# Design review: a minibinder for a Chlamydiota NusB/RsmB/TIM44 domain

The starting design is a 71-residue helical minibinder that lays its fourth helix across a mostly helical surface of the target, a NusB/RsmB/TIM44 domain-containing protein from a Chlamydiota bacterium.

Target sequence: MQGPLLNNPCKAVVREGIISPMLAQKKFREIILQLLFSIDMGEGKQEEILPLLMRELSVSKKIVTQAFERATSIWEKRQSLDQKIGELSQTYDFTRIGRVEQNVLRLGVYELEAQEIDHEVAIAEAIRLARKFASPEAASFVNAILHHAAFPV

Starting binder sequence: MSFEEFAKLVKEGGDLKEIAEYVIENAGGEIAEKARRAYEEYVEAKKETPGLARPFSILVRLLARIYVREQ

Co-folded model of the target and the binder:
């Protein structure tokens, strides 16, 4: 705990107790997914994509910038995330997983590994994203993989 | 449609089909090829996987902004 004269104890607590100030909001994850998708498809330069997303999704520069930082962190870890996803699949061939499902799984495993939120919240949100942006079949697949990741047998 | 009219359409978030067609016909090279693929995926997604349509529409718009900037 930091001294009261040199810092704001509420600030320190918020940083440790979560800047889930985004409240792991559904929209924030959708922005991250869009950013991962754009980067994966070969275009994710910040100066081009941030203004576009602010307009298309009606979100602030602060929120999009924070989402871009998160998407970049996930993308940098993609090799280890993809390896883990492949190991968790009984019939693994990562390249046969749809591009949206790949990025939903990357985000989901990243959140499970970070242990900053309840595993059930991370899984529920990944299922929601897969249902919204892919299909019910994709959501069932994502559920099975992430449940396996969170509760290994 | 003139380039100036196109640039205004892109800036204003205009009709996706018009934007895509202009980029495909006029940008040349890698940008045109990427735009063609992204728009084809958008059209397919609208028929088969509606949730995927928006990611591809955003990709088309991103490519159009890049094209405009490079002119």
């Amino acid at each position: 705990m930091q001294g009261p004269l040199l810092n704001n104890p509420c600030k320190a607590v918020v940083r440790e107790g979560i800047i889930s100030p985004m409240l792991a909001q559904k929209k924030f994850r959708e922005i991250i997914l869009q950013l991962l998708f754009s980067i994966d498809m070969g275009e994710g330069k910040q100066e081009e994509i941030l203004p576009l997303l602010m307009r298309e999704l009606s979100v602030s520069k602060k929120i999009v910038t924070q989402a871009f930082e998160r998407a970049t962190s996930i993308w940098e870890k993609r090799q280890s995330l993809d390896q883990k996803i492949g190991e968790l699949s009984q019939t693994y061939d990562f390249t046969r997983i749809g591009r949206v499902e790949q990025n939903v799984l990357r985000l989901g495993v990243y959140e499970l590994e970070a242990q900053e939120i309840d595993h059930e919240v991370a899984i529920a949100e990944a299922i929601r994203l897969a249902r919204k942006f892919a299909s019910p079949e994709a959501a069932s697949f994502v559920n099975a993989i992430l449940h396996h990741a969170a509760f290994p047998v | 449609m003139s380039f100036e009219e196109f640039a205004k359409l892109v800036k204003e978030g205009g009709d996706l089909k018009e934007i895509a067609e202009y980029v495909i016909e006029n940008a040349g090279g890698e940008i045109a090829e990427k735009a063609r693929r992204a728009y084809e995926e958008y059209v397919e997604a609208k028929k088969e996987t509606p949730g995927l349509a928006r990611p591809f529409s955003i990709l088309v718009r991103l490519l159009a902004r890049i094209y405009v900037r490079e002119q």

Early in helix 4, binder Leu52, Pro55 and Phe56 gather around target Phe37. Binder Ile58, Leu59 and Leu62 follow, meeting a largely nonpolar patch that includes target Met41, Ile49, Leu52 and Leu53. Along the edges, binder Lys34, Arg61 and Arg69 form salt bridges with target Glu43, Glu56 and Glu48, respectively. All structures and binding changes here come from computation, with nothing measured at the bench.

## Trial 1: I58T

With I58T, the binder is predicted to bind far more weakly than the starting design. Binder Ile58 rests against target Gln34 and Leu53, and the smaller, more polar threonine probably fills that space poorly. The variant cannot be placed reliably, so its contacts are unknown.

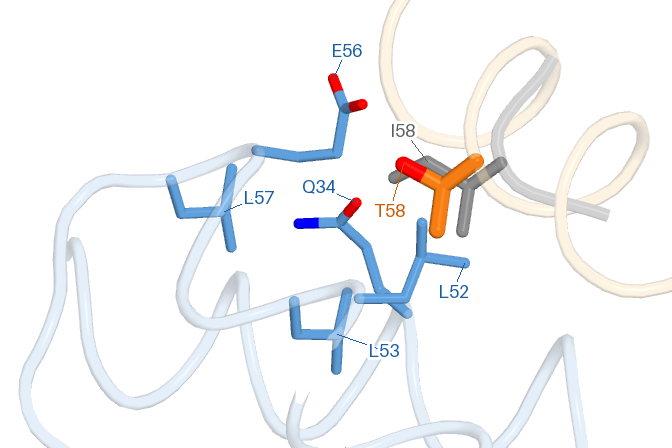
I58T, with the old side chain in gray, the new one in orange, and target residues including Gln34 and Leu53 in blue. Only one of the repeated predictions is pictured each time, with dashes for its possible hydrogen bonds; the text counts only contacts that most of the models share.

## Trial 2: I66R

I66R makes predicted binding much tighter and is carried forward in the best design so far. Binder Ile66 lies against target Glu48, whereas Arg66 forms a salt bridge with target Glu43. Binder Lys34 also gains a hydrogen bond to the backbone of target Met41. A positive side chain plausibly suits this acidic area better than a hydrocarbon does.

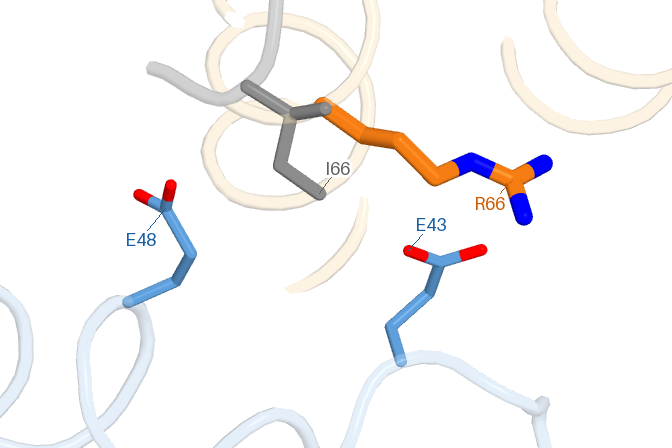
I66R beside target Glu43 and Glu48.

## Trial 3: L59F/R66Q

The L59F/R66Q variant is expected to bind much more weakly than the best design so far. Binder Phe59 keeps leucine's contact with target Met41 but trades Glu43 for Gly42. Binder Gln66 loses the salt bridge and only grazes target Lys45. The missing charge is a likely cost, though the two substitutions cannot be separated here.

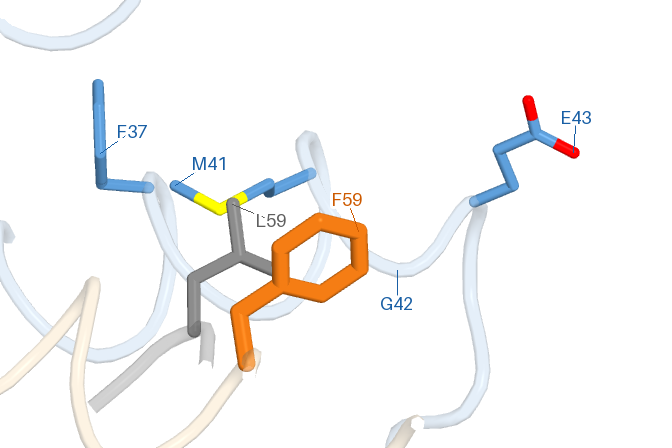
L59F near target Phe37, Met41, Gly42 and Glu43.

## Trial 4: R66M

R66M alone also gives far weaker predicted binding. Methionine is long and flexible but uncharged, and it merely brushes target Glu43 and Glu48. Arginine's salt bridge disappears, as does the hydrogen bond from binder Lys34 to target Met41, suggesting that position 66 needs charge as well as reach.

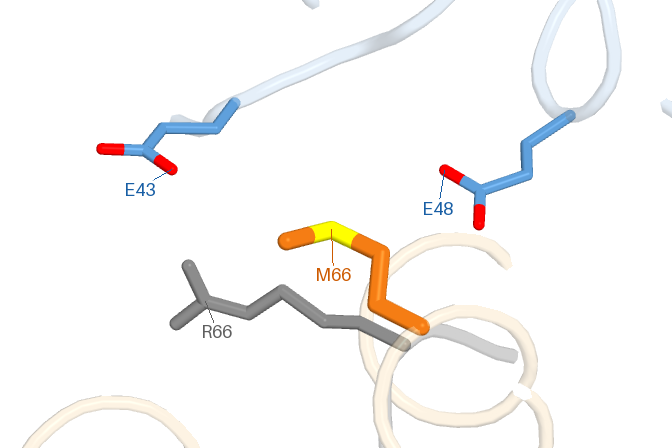
R66M with target Glu43 and Glu48.

## Trial 5: K34R

Substituting K34R in helix 3 weakens modelled binding. Arginine retains both of lysine's polar interactions, with target Glu43 and the Met41 backbone. However, binder Glu30 now sits near the like-charged target Glu43, and binder Ile58 loses touch with target Gln34. The bulkier group may shift its surroundings unfavorably.

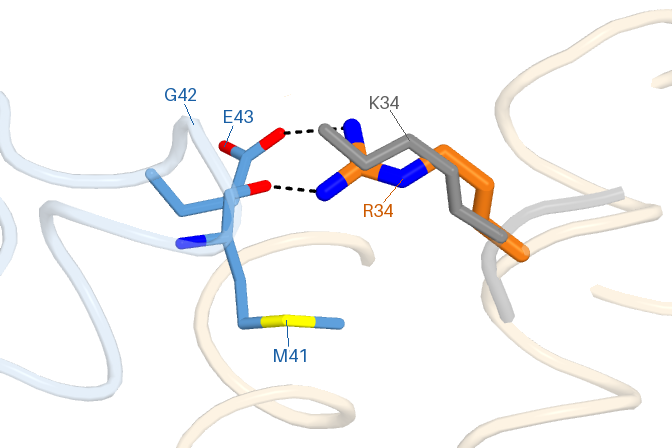
K34R next to target Met41, Gly42 and Glu43.

## Trial 6: L62Y

A binder carrying L62Y is predicted to bind far more weakly. Binder Leu62 nestles among target Glu43, Glu48, Ile49 and Leu52. Tyrosine may be too large for that space, although there is no dependable model of the new complex to confirm it.

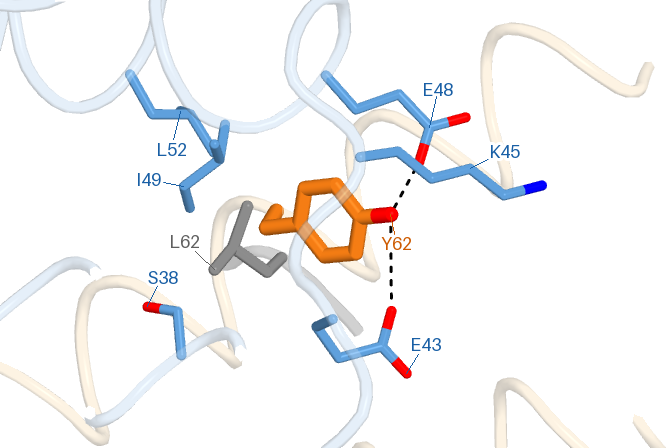
L62Y among target Glu43, Glu48, Ile49 and Leu52.

## Trial 7: P55N/L62F

Together, P55N/L62F cause a large drop in predicted affinity. Binder Asn55 adds target Gln34 and Phe133 to proline's contact with Phe37, and binder Phe62 keeps leucine's neighbors. Binder Arg66, though, fits less closely against target Glu43. Either a crowded ring or a polar amide between aromatic residues could be responsible.

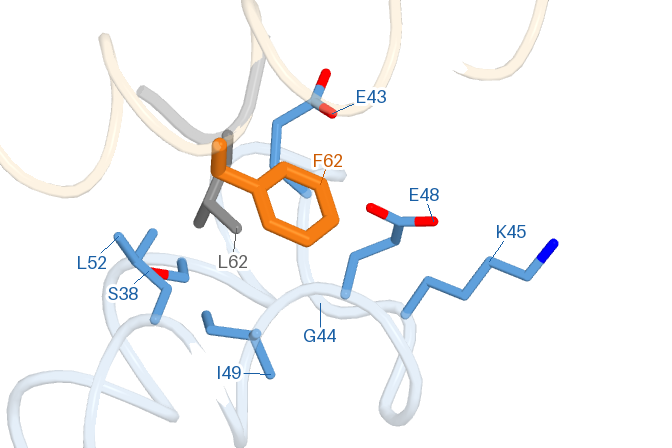
L62F surrounded by target Glu43, Glu48, Ile49 and Leu52.

## Trial 8: G13D

G13D, in a binder loop, leaves computed binding much weaker. Aspartate makes fuller contact with target Arg55 than glycine does, but the backbone hydrogen bond from binder Lys11 to that arginine is lost. The more distant bond from binder Lys34 to target Met41 goes too. Glycine may allow a loop shape that helps the whole binder seat.

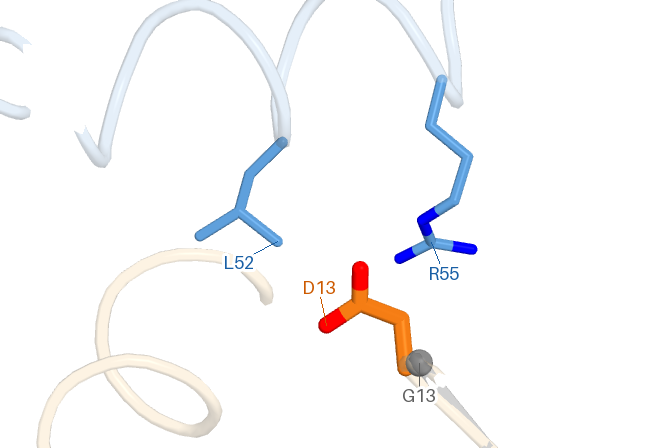
G13D near target Leu52 and Arg55, with the old binder laid onto the new pose.

## Trial 9: F56Y/L63V

With F56Y/L63V, the binder is predicted to bind more tightly, and both substitutions join I66R in the best design so far. Like their predecessors, binder Tyr56 meets target Phe37 and binder Val63 meets target Glu43. Binder Lys34 now also leans against Glu43, perhaps because valine leaves more room. The contacts do not reveal which substitution helps.

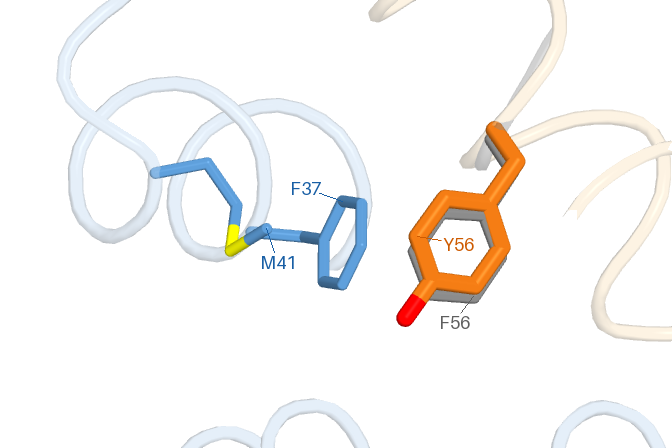
F56Y alongside target Phe37 and Met41.

## Trial 10: G51V/V63H

Predicted binding falls sharply with G51V/V63H. Binder Val51 presses on target Phe133, which glycine hardly reaches, and binder His63 adds a hydrogen bond to target Glu43. Meanwhile, binder Lys34 loses its bond to target Met41 and its close fit against Glu43, and binder Thr49 leaves target Ala134. Either larger side chain could be displacing its neighbors.

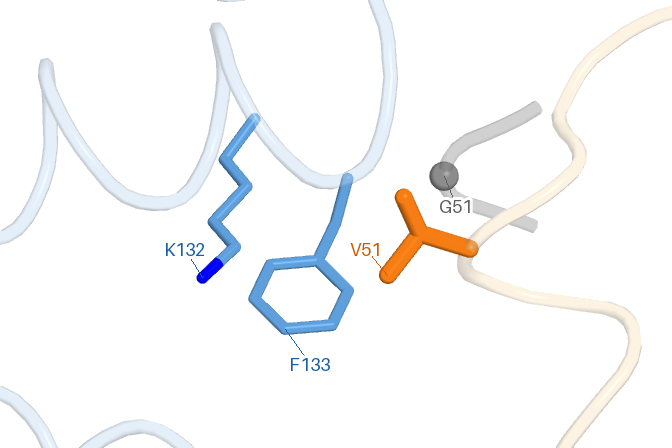
G51V facing target Lys132 and Phe133.

## Trial 11: L62H

The L62H variant is modelled as binding far more weakly. Histidine forms hydrogen bonds with target Glu43, including its backbone, but gives up leucine's contact with target Leu52. Binder Arg65 also loses a salt bridge to target Glu48. Taken with the tyrosine and phenylalanine variants, this suggests a site that fits an aliphatic side chain better than a ring.

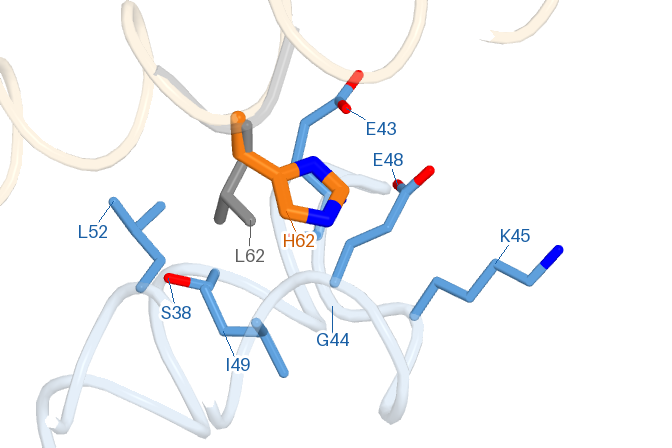
L62H amid target Glu43, Glu48, Ile49 and Leu52.

## Trial 12: G51M

G51M lowers predicted affinity. Methionine turns glycine's faint contacts with target Lys132 and Phe133 into substantial ones, but binder Thr49 parts from target Ala134, and binder Leu52 from target Val100. The Val51 variant also loses the Thr49 contact, so a side chain here may nudge the start of helix 4 out of place.

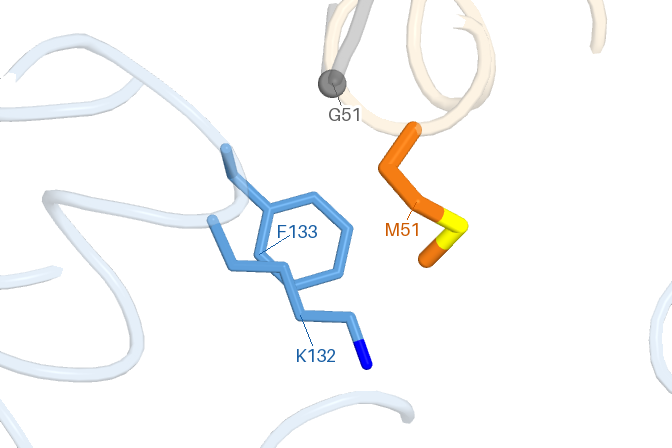
G51M against target Lys132 and Phe133.

## Trial 13: K34F

Binding is expected to be much weaker with K34F. Phenylalanine can supply neither lysine's salt bridge to target Glu43 nor its hydrogen bond to the target Met41 backbone. That is the likely reason, but the variant's placement is too uncertain to inspect.

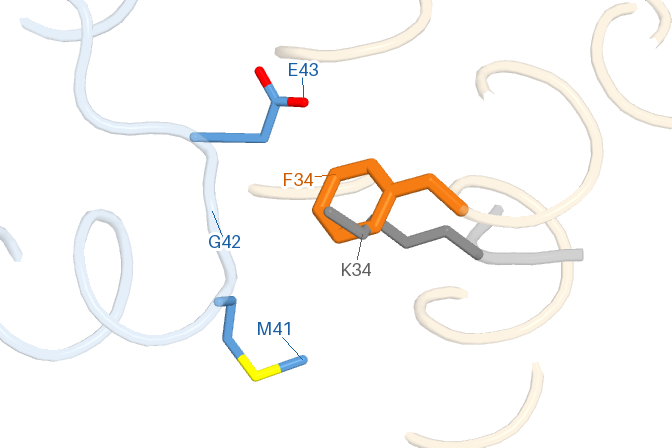
K34F by target Met41, Gly42 and Glu43.

## Trial 14: K34F/R54Q

The K34F/R54Q binder is likewise predicted to bind far more weakly than the best design so far. Binder Phe34 touches target Met41 and Glu43 without lysine's polar bonds, and binder Gln54 scarcely reaches target Leu57, where arginine rests. Because K34F is so costly alone, the effect of R54Q remains unclear.

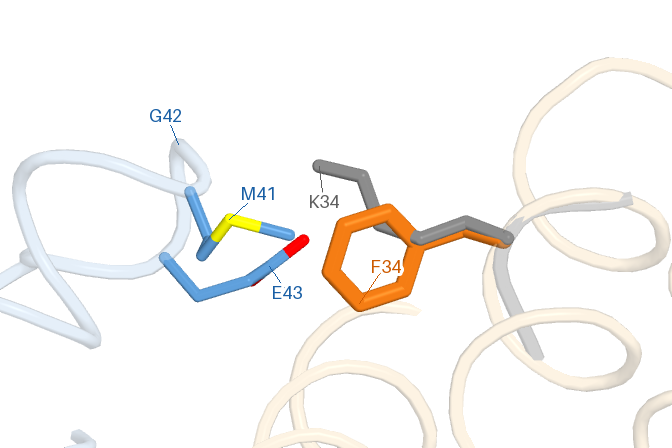
K34F in the double variant, with target Met41, Gly42 and Glu43.

## Trial 15: I58E

I58E greatly weakens computed binding. Isoleucine's contacts with target Gln34, Leu53 and Glu56 give way to a negative charge close to Glu56. Repulsion probably compounds the lost packing, and both this variant and I58T point to a need for nonpolar bulk.

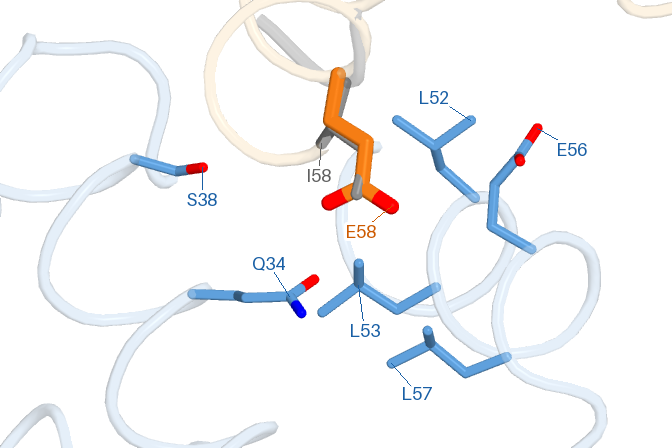
I58E near target Gln34, Leu53 and Glu56.

## Trial 16: R69L

R69L leaves predicted binding about the same and is not carried forward. Leucine still touches target Glu48 but loses the salt bridge. It also removes a positive charge from beside target Lys45, so the two effects may cancel.

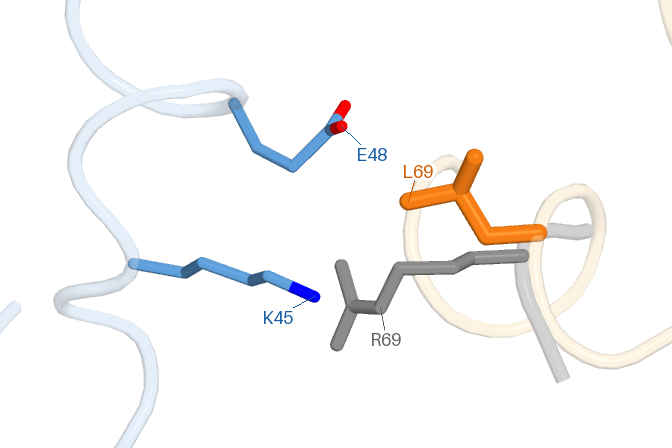
R69L with target Lys45 and Glu48.

## Trial 17: E12F

With E12F, modelled binding is essentially unchanged, and the best design so far keeps Glu12. The backbone hydrogen bond from binder Glu12 to target Arg55 is replaced by a glancing contact, suggesting that this helix 1 interaction contributes little.

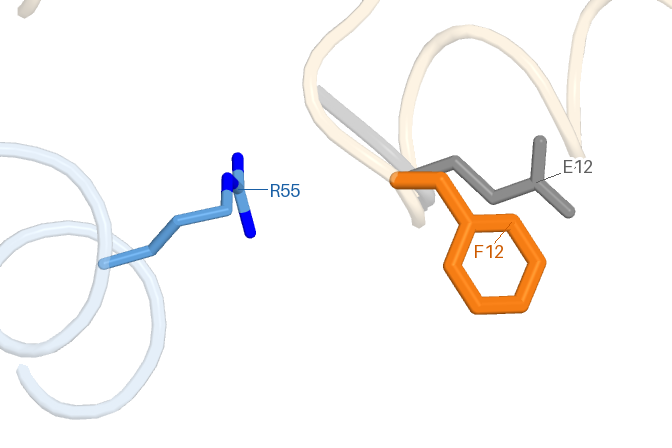
E12F beside target Arg55.

## Trial 18: P55L

The P55L variant is predicted to bind more tightly, and the substitution is kept. Where proline meets only target Phe37, leucine also reaches target Gln34, Val100 and Phe133, although binder Leu52 loses its own contact with Val100. Leucine probably fills this mostly hydrophobic hollow more completely, without the polarity of the asparagine in trial 7.

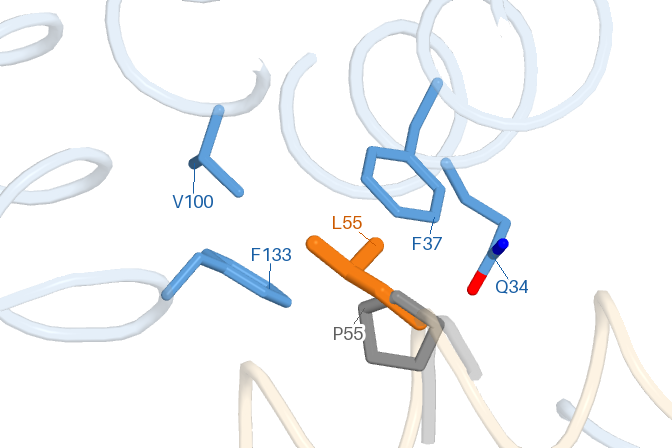
P55L among target Gln34, Phe37, Val100 and Phe133.

## The best design overall

The top-ranked design carries P55L/F56Y/L63V/I66R and is predicted to bind far more tightly than the start, with a confidently modelled interface.

Final binder sequence: MSFEEFAKLVKEGGDLKEIAEYVIENAGGEIAEKARRAYEEYVEAKKETPGLARLYSILVRLVARRYVREQ

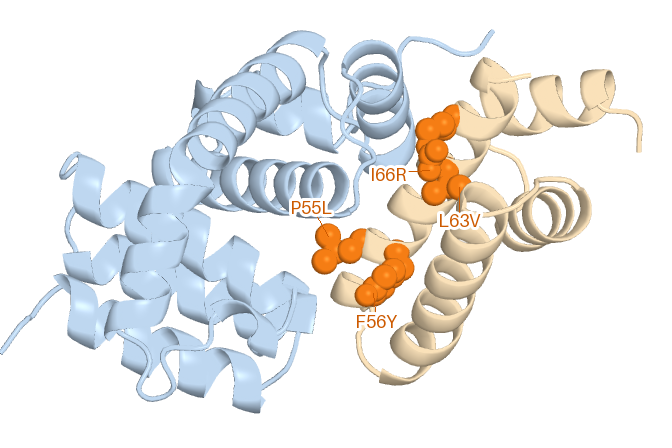
The final complex, with the target in pale blue, the binder in pale orange, and side chains that differ from the start as orange spheres.

## What this target wants from a binder

The predictions favor a helix with an aliphatic center: binder Leu55 against target Phe37, Val100 and Phe133, binder Ile58 against target Leu53, and binder Leu62 against target Ile49 and Leu52. Binder Leu59 covers target Met41, while binder Tyr56 and Val63 are favored as a pair.

Beside that center, they favor positive charge around target Glu43, supplied by binder Arg66 and Lys34, with lysine preferred over arginine at 34. Binder Arg61 and Arg65 form further salt bridges with target Glu56 and Glu48, though neither is varied. Binder positions 12 and 69 each tolerate the hydrophobic replacement tried.

On the binder, the predictions argue against polar or acidic residues at 58, rings at 62, uncharged residues at 34 or 66, aspartate in place of Gly13, and added bulk at Gly51. Extra contact at one position is no guarantee of tighter predicted binding, especially when interactions elsewhere are lost.